Editing a minibinder against an SCP2 domain-containing protein

The surface covered by the binder combined hydrophobic side chains from the target's helices with a stretch of strand and loop, bordered by lysines. It belonged to an SCP2 domain-containing protein from an unclassified member of the Spirochaetota, and the sequence shown may be just one domain of that protein. All structures and binding effects described here were predicted by computer, and none is an experimental result.

Target sequence: MQELSVEQCLETFRLKMHDPRVVKDYKGWSGKVMQYYFPDTGRYFHIRFQDGLPQPAVEGKPEKADVFYEMSSAVFRALSRKEISGLKAFAQGKVKVRAAMPDLLKLQKLDSL

Starting binder sequence: MSRLERFARFLLRFVIRILRKNGVSEEQPEMLRDLAKKSSNRTETIEFLLKILEELPDDDGSEDNEEDVEFALDFFDEFFDEEKKD

The two are predicted to dock like this:
């Protein structure tokens, strides 16, 4: 059984944001930063938006972030394989998230793809 | 208070109660209260809470009074009656 790396899951998630069904939802996301923290490995990643498009993920804690995700690497891989939805993972306490409500609604829409 | 605000407050309490019954830490309930408090758009707050509720186990509503439950169900039908079928 192949197991995706966290880096591969991040790239898959980034590419989903180019889907025509959601890409316009992010037009106003110039300068937004998404932070991912994986406490099981202690690793941070971040994705910056430029002109509504997410740039490739960079390892490291950003100086600022607008959206914060925290979860184990295993949970993130399960989300990527669609074994659990983001909302269900949140409801079960497997994912911690901080963001403004409009940003959460956009991210929830992306999760349903 | 307005009917929209009354519904949002009921829904928030309901979702938080179910989260606590699922044994989640207080971080998720605290985040939701903060979001609801800071949000300027009650419709968006309600939409998000309803999506969370869809992912939660059922609750029999035994801890809510009957008038609150009846109000919430009636409001839900009225608020979303503009939704297209299918």
């Amino acid at each position: 059984m192949q197991e995706l790396s966290v880096e591969q899951c991040l790239e898959t998630f980034r590419l989903k944001m180019h889907d025509p069904r959601v890409v316009k939802d992010y037009k106003g996301w110039s300068g937004k930063v998404m932070q991912y923290y994986f406490p099981d490995t202690g690793r941070y990643f971040h994705i910056r938006f430029q002109d509504g498009l997410p740039q490739p993920a960079v390892e490291g804690k950003p100086e600022k972030a607008d959206v914060f995700y925290e979860m184990s690497s295993a949970v993130f891989r399960a989300l990527s394989r669609k074994e659990i939805s983001g909302l269900k993972a949140f409801a079960q306490g497997k994912v911690k998230v901080r963001a403004a409500m409009p940003d959460l609604l956009k991210l929830q829409k992306l999760d349903s793809l | 208070m307005s009917r929209l605000e009354r519904f949002a407050r009921f829904l928030l309490r309901f979702v938080i109660r179910i989260l606590r019954k699922n044994g989640v830490s207080e971080e998720q309930p605290e985040m939701l209260r903060d979001l609801a408090k800071k949000s300027s758009n009650r419709t968006e707050t309600i939409e998000f809470l309803l999506k969370i509720l869809e992912e939660l186990p059922d609750d029999d509503g035994s801890e809510d009074n009957e008038e609150d439950v009846e109000f919430a169900l009636d409001f839900f039908d009225e608020f979303f009656d503009e939704e297209k079928k299918d």

The 86-residue binder lay across target L87, F90, A91, M101, L104 and L105, mainly by way of its second and third helices. Each trial edited the best binder so far, called the template, and was compared with it.

Trial 1 changed E to D at position 44, in the binder's third helix, where the glutamate lay against target L105. The prediction was about level, and the template was kept. The aspartate still reached L105, suggesting that this contact did not need the longer side chain.

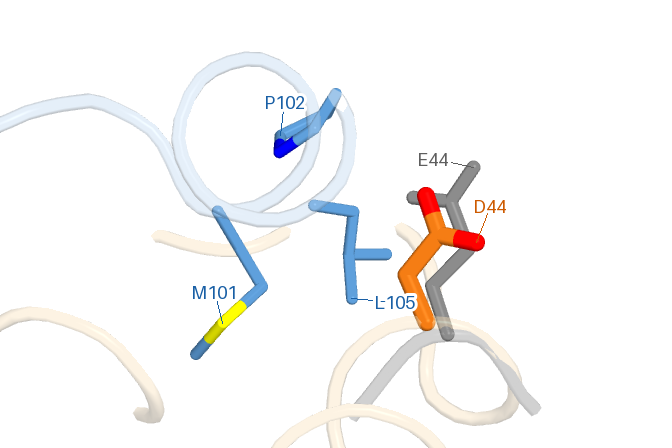
E to D at position 44 near target M101, P102 and L105, with the old side chain in gray, the new one in orange and the target's residues in blue. Here and below, any dashes link polar atoms that lie close in one sampled model; the text goes by what most predictions agree on, which may be fewer bonds.

Trial 2 combined I to W at position 52 with E to S at position 55, both in the third helix. The isoleucine only grazed target L87 and F90, while the glutamate hydrogen-bonded to target S85 and rested on L87 and K88. The variant came out far behind in the prediction and was dropped. It could not be placed reliably on the target. Crowding by tryptophan or loss of the glutamate's contacts could have been responsible.

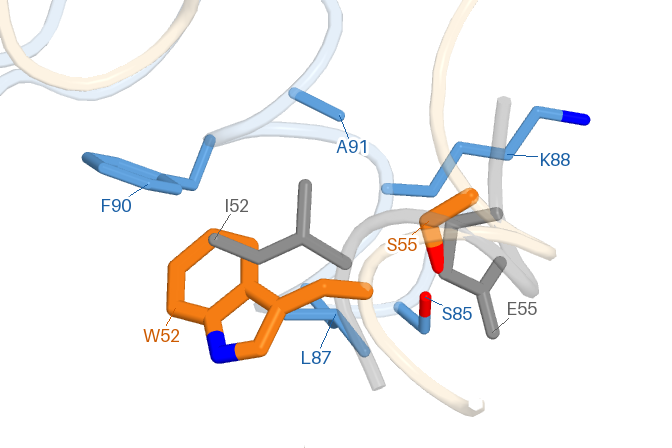
E to S at position 55 and I to W at position 52, with target S85, L87, K88, F90 and A91.

Trial 3 changed Q to T at position 28, in the second helix, and K to L at position 51, in the third. The glutamine touched target F90 and hydrogen-bonded to the backbone of target V95, and the lysine lay against target Q108. This pair outperformed the template in silico by a wide margin and replaced it. The threonine kept F90 without the hydrogen bond, and the leucine touched both Q108 and L87. Elsewhere, binder M31, S39 and E47 gained target K96, M101 and L105, respectively, while binder L35 lost A100 and M101. A nonpolar side chain beside L87 plausibly helped, although neither edit was tested alone.

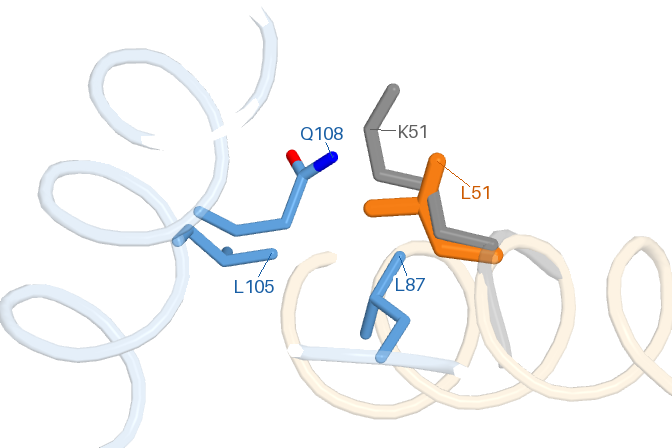
K to L at position 51, with target L87, L105 and Q108.

Trial 4 changed L to I at position 56, a binder loop residue resting on target A91. It underperformed in silico, so the leucine stayed. Isoleucine hardly reached A91, perhaps because branching next to the backbone put its bulk in a less useful place.

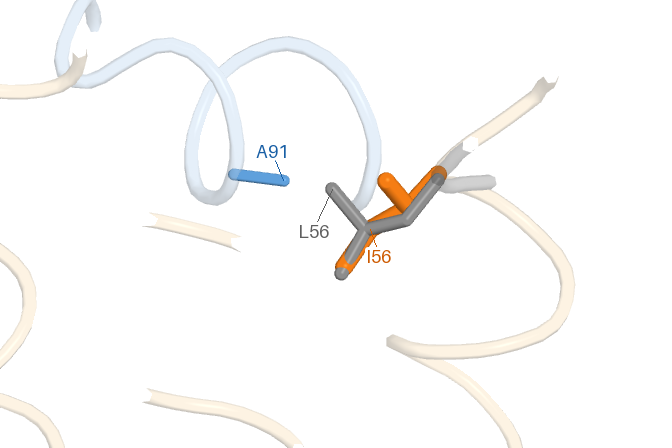
L to I at position 56, with target A91.

Trial 5 paired L to I at position 35, in the second helix, with T to L at position 45, in the third. The old residues touched target L104 and M101, respectively. The pair made little predicted difference and was not retained. Both new side chains kept those partners, while binder E44 lost target P102 and binder F48 lost target L87. The added hydrophobic bulk apparently brought no net benefit.

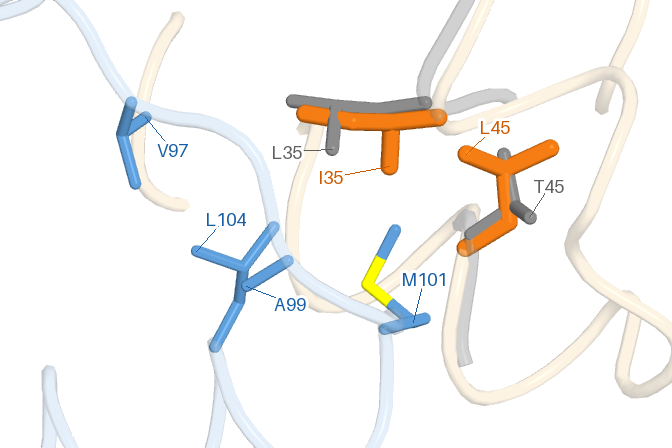
L to I at position 35 and T to L at position 45, with target V97, A99, M101 and L104.

Trial 6 changed I to F at position 52, where the isoleucine now sat against target F90. The prediction put this variant behind, and the template stood. Phenylalanine touched target L87, F90 and A91, and binder L35 gained F90, but binder L51 lost L87. The ring may have been too large for the space, making new contacts at the expense of its neighbours' fit.

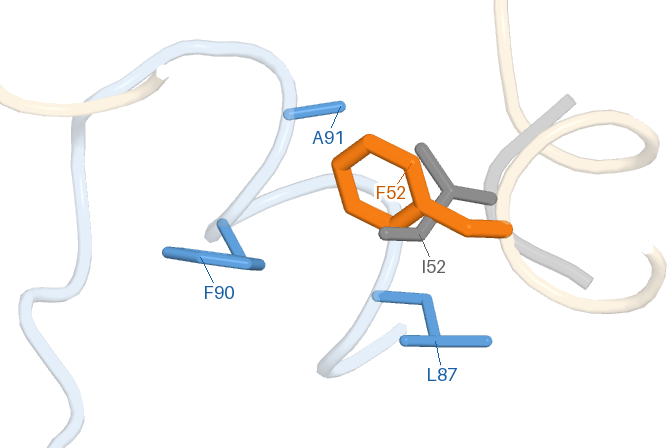
I to F at position 52, with target L87, F90 and A91.

Trial 7 changed E to I at position 27, in the second helix, and E to V at position 44. The first glutamate formed a salt bridge with target K96, and the second lay against target P102 and L105. The variant underperformed severely in silico and was discarded. No dependable binding arrangement emerged. Isoleucine could not replace the charge pairing with K96, but the edit at position 44 may also have contributed.

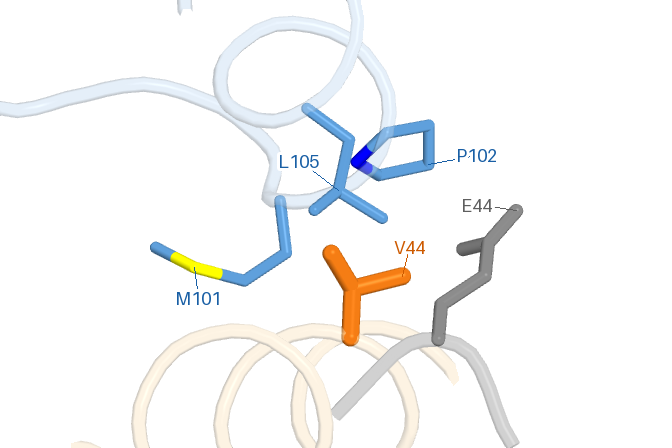
E to V at position 44, with target M101, P102 and L105.

Trial 8 combined E to Q at position 47 with L to K at position 51, both in the third helix. The glutamate touched target L105, and the leucine touched target L87 and Q108. The pair came out behind in the prediction and was set aside. The glutamine held no lasting contact, the lysine kept only L87, and binder I52 gained L87. This was consistent with a preference for leucine at position 51, though the second edit left the cause uncertain.

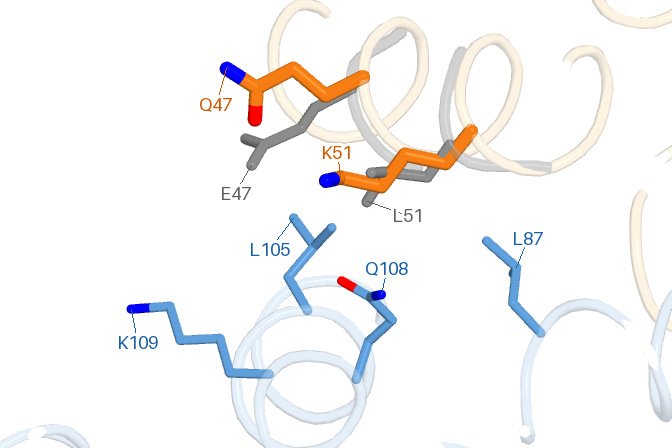
L to K at position 51 and E to Q at position 47, with target L87, L105, Q108 and K109.

Trial 9 changed I to V at position 52, the binder residue lying against target F90. The variant came out ahead in the prediction and became the template. Valine kept F90, binder F48 also reached that ring, and binder E55 formed a salt bridge with target K88, while binder S39 lost target M101. Considered alongside phenylalanine and tryptophan, this suggested a tight space where a smaller side chain let the helix settle better.

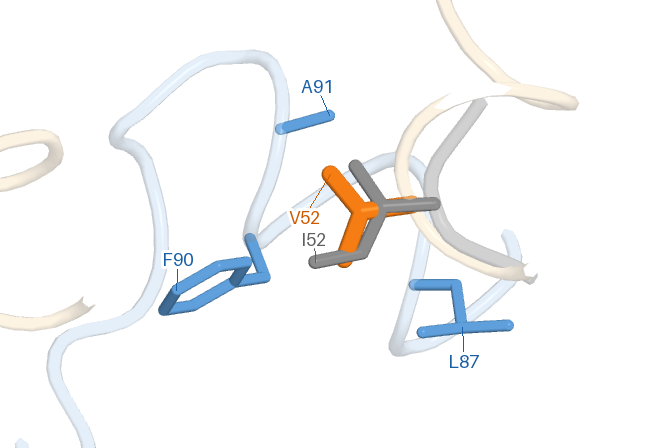
I to V at position 52, with target L87, F90 and A91.

Trial 10 changed F to L at position 48, in the third helix, and L to M at position 56. The phenylalanine sat among target L87, F90, M101, L104 and L105, and the leucine rested on target A91. In silico, the variant underperformed by a large margin and was not kept. The new leucine missed L87 and F90, and the methionine scarcely met A91. Binder E55 lost its salt bridge, although binder S39 regained target M101. Poorer hydrophobic packing at either edited position could explain the decline.

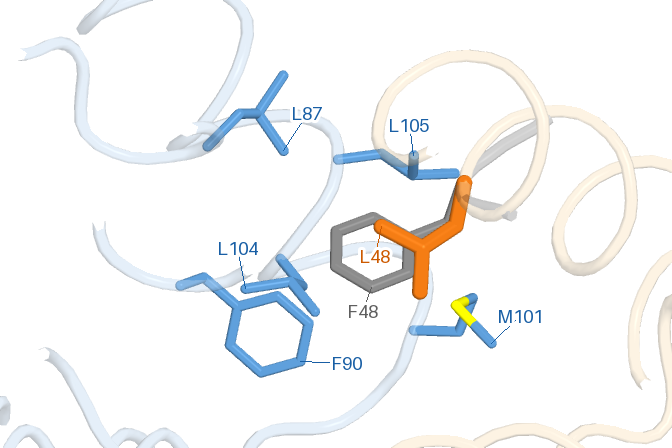
F to L at position 48, with target L87, F90, M101, L104 and L105.

Trial 11 changed F to V at position 80, in the binder's fourth helix, where the ring had no persistent contact with the target. It came out behind in the prediction, and phenylalanine was retained. Valine made no such contact either, so the interface offered no explanation. The ring may have supported the binder's own fold.

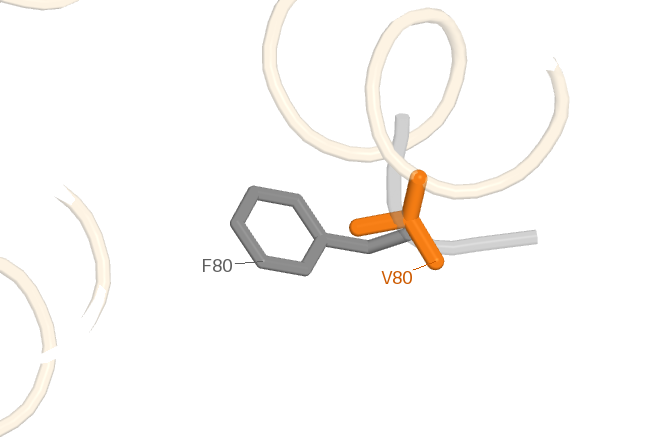
F to V at position 80, with no target residue near enough to be drawn.

Trial 12 changed F to E at position 75, another fourth-helix residue without a lasting target contact. The edit underperformed in silico and was left out. Glutamate also stayed off the target, but binder L56 lost target A91. Putting a charge in place of a hydrophobic ring may have disturbed the binder's packing and shifted that loop.

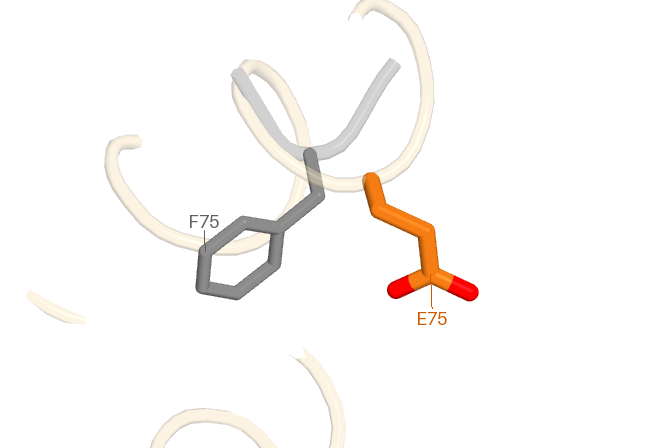
F to E at position 75, with the old binder laid onto the new pose and no target residue near enough to be drawn.

Trial 13 changed L to Q at position 35, where the leucine touched target L104. This variant outperformed the template in silico and took its place. Glutamine lay instead against target A99, A100 and M101. Binder V24 moved from target Q92 to G93, binder M31 moved from target K96 to R98, and binder E27 drew near the similarly charged target E70. A flexible side chain with a polar tip may have suited the target's loop better than leucine or isoleucine did.

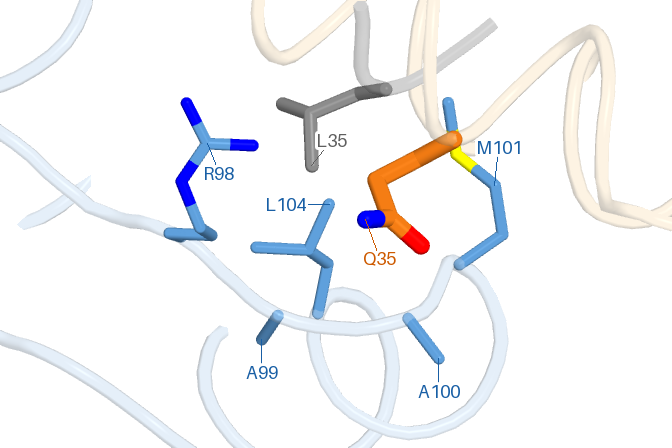
L to Q at position 35, with target R98, A99, A100, M101 and L104.

Trial 14 returned to E to D at position 44, where the glutamate now touched target P102 and L105. The predicted result was essentially unchanged, and the glutamate stayed. Aspartate kept only L105, implying that the contact with P102 contributed little.

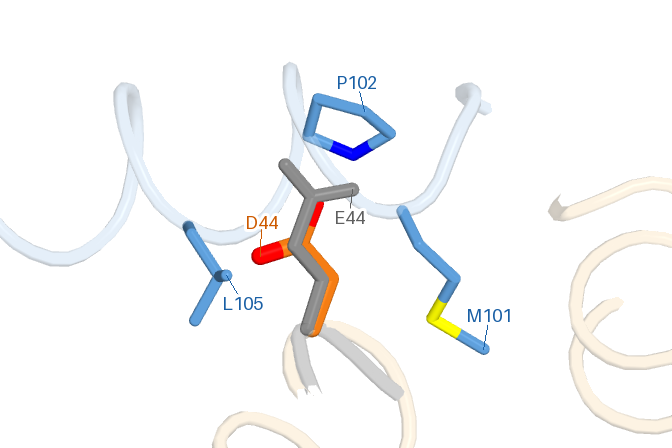
E to D at position 44, with target M101, P102 and L105.

Trial 15 changed L to F at position 19, a residue of the binder's first helix that touched target A91. The variant roughly matched the template in silico and was not adopted. The ring kept A91 and added target F90, but binder F48 lost target L87, so gain and loss may have cancelled.

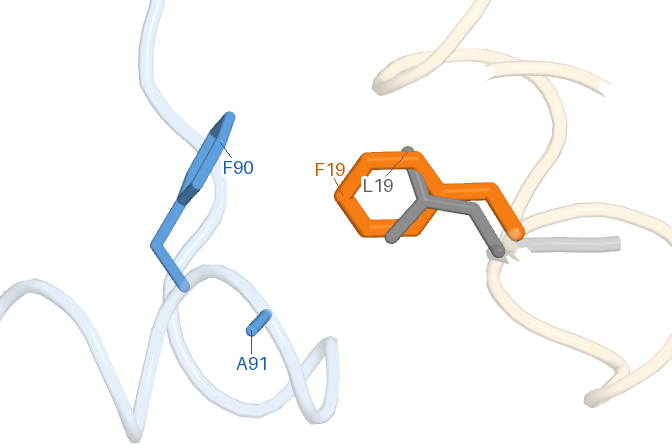
L to F at position 19, with target F90 and A91.

Trial 16 changed S to D at position 25, in a binder loop that just brushed target K96. The prediction showed no clear difference, leaving the template as it was. Aspartate lay against K96 and formed a salt bridge with it. That lysine already paired with binder E27, so another acidic partner probably added little.

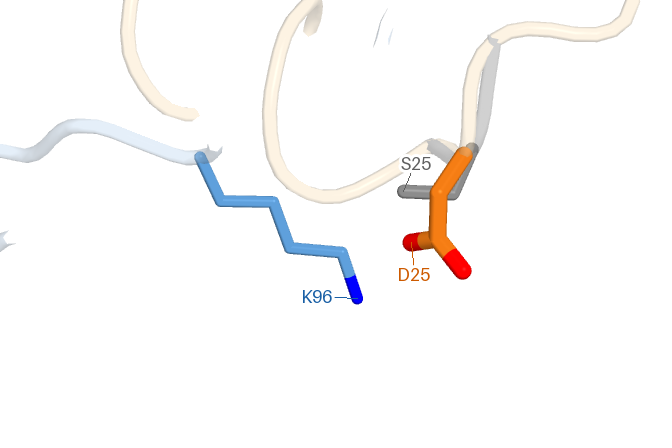
S to D at position 25, with target K96.

Trial 17 changed T to I at position 45, where the threonine rested on target M101. The variant came out behind in the prediction and was dropped. Isoleucine still touched M101, but binder Q35 and S39, which had both been in contact with it, no longer did. Leucine had been tolerated here in an earlier pair of edits, so the trouble may have been isoleucine's shape or its fit beside the newly introduced Q35.

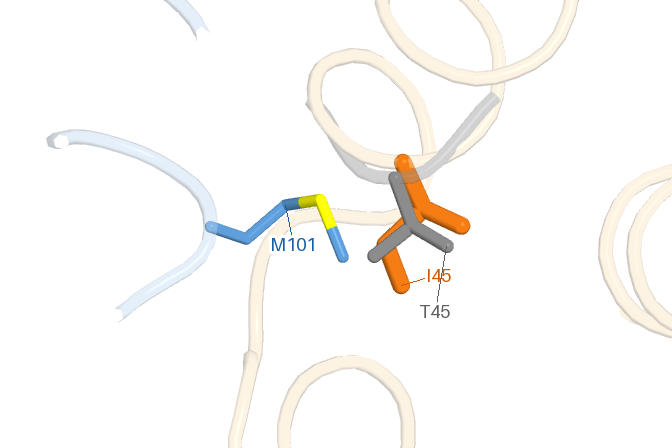
T to I at position 45, with target M101.

Trial 18 changed F to A at position 48, where the ring contacted target L87, F90, M101, L104 and L105. It underperformed heavily in silico, and the template was unchanged. The model found no convincing placement for the binder. This single edit suggested that the ring anchored the interface, filling a hydrophobic space that a methyl group could not.

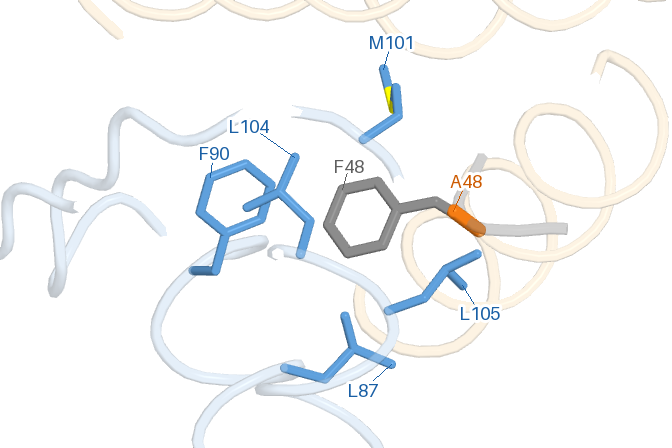
F to A at position 48, with the variant laid onto the earlier design's pose beside target L87, F90, M101, L104 and L105.

Trial 19 changed D to E at position 64, a binder loop residue with no sustained target contact. The variant came out ahead in the prediction and became the template. Glutamate made no sustained contact either, so the contacts left the gain unexplained.

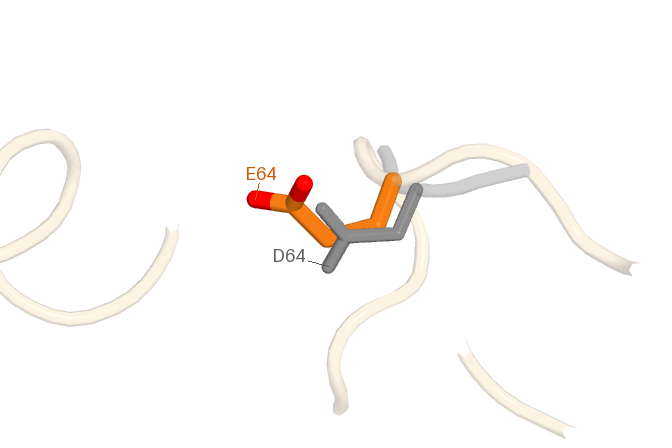
D to E at position 64, with no target residue near enough to be drawn.

That template was the best design overall, far ahead of the starting binder in the prediction and with a confidently modelled interface. It carried Q to T at position 28, L to Q at position 35, K to L at position 51, I to V at position 52 and D to E at position 64.

Final binder sequence: MSRLERFARFLLRFVIRILRKNGVSEETPEMLRDQAKKSSNRTETIEFLLLVLEELPDDDGSEENEEDVEFALDFFDEFFDEEKKD

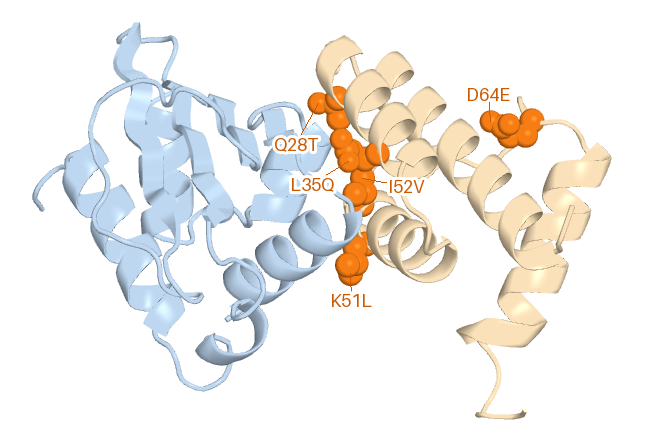
The whole final complex, with the target in pale blue, the binder in pale orange and the side chains that differ from the start as orange spheres.

For this target, the predictions favored a large hydrophobic anchor, phenylalanine at binder position 48, set among target L87, F90, M101, L104 and L105. Around it they favored a small valine at position 52 against target F90, leucine at position 56 against target A91, glutamine at position 35 along target A99 to M101, and threonine at position 45 against M101. Threonine at position 28 and leucine at position 51 were favored as a pair. Glutamates at positions 27 and 55 paired with target K96 and K88 and seemed worth keeping, although each was replaced only alongside another edit.

The predictions argued against shrinking the anchor, putting aromatic bulk at position 52, using isoleucine at position 45 or 56, or removing the phenylalanines at positions 75 and 80, away from the interface. An extra salt bridge to target K96 and a larger residue at binder position 19 brought no predicted gain, so a good fit around the hydrophobic patch appeared to matter more than additional contacts.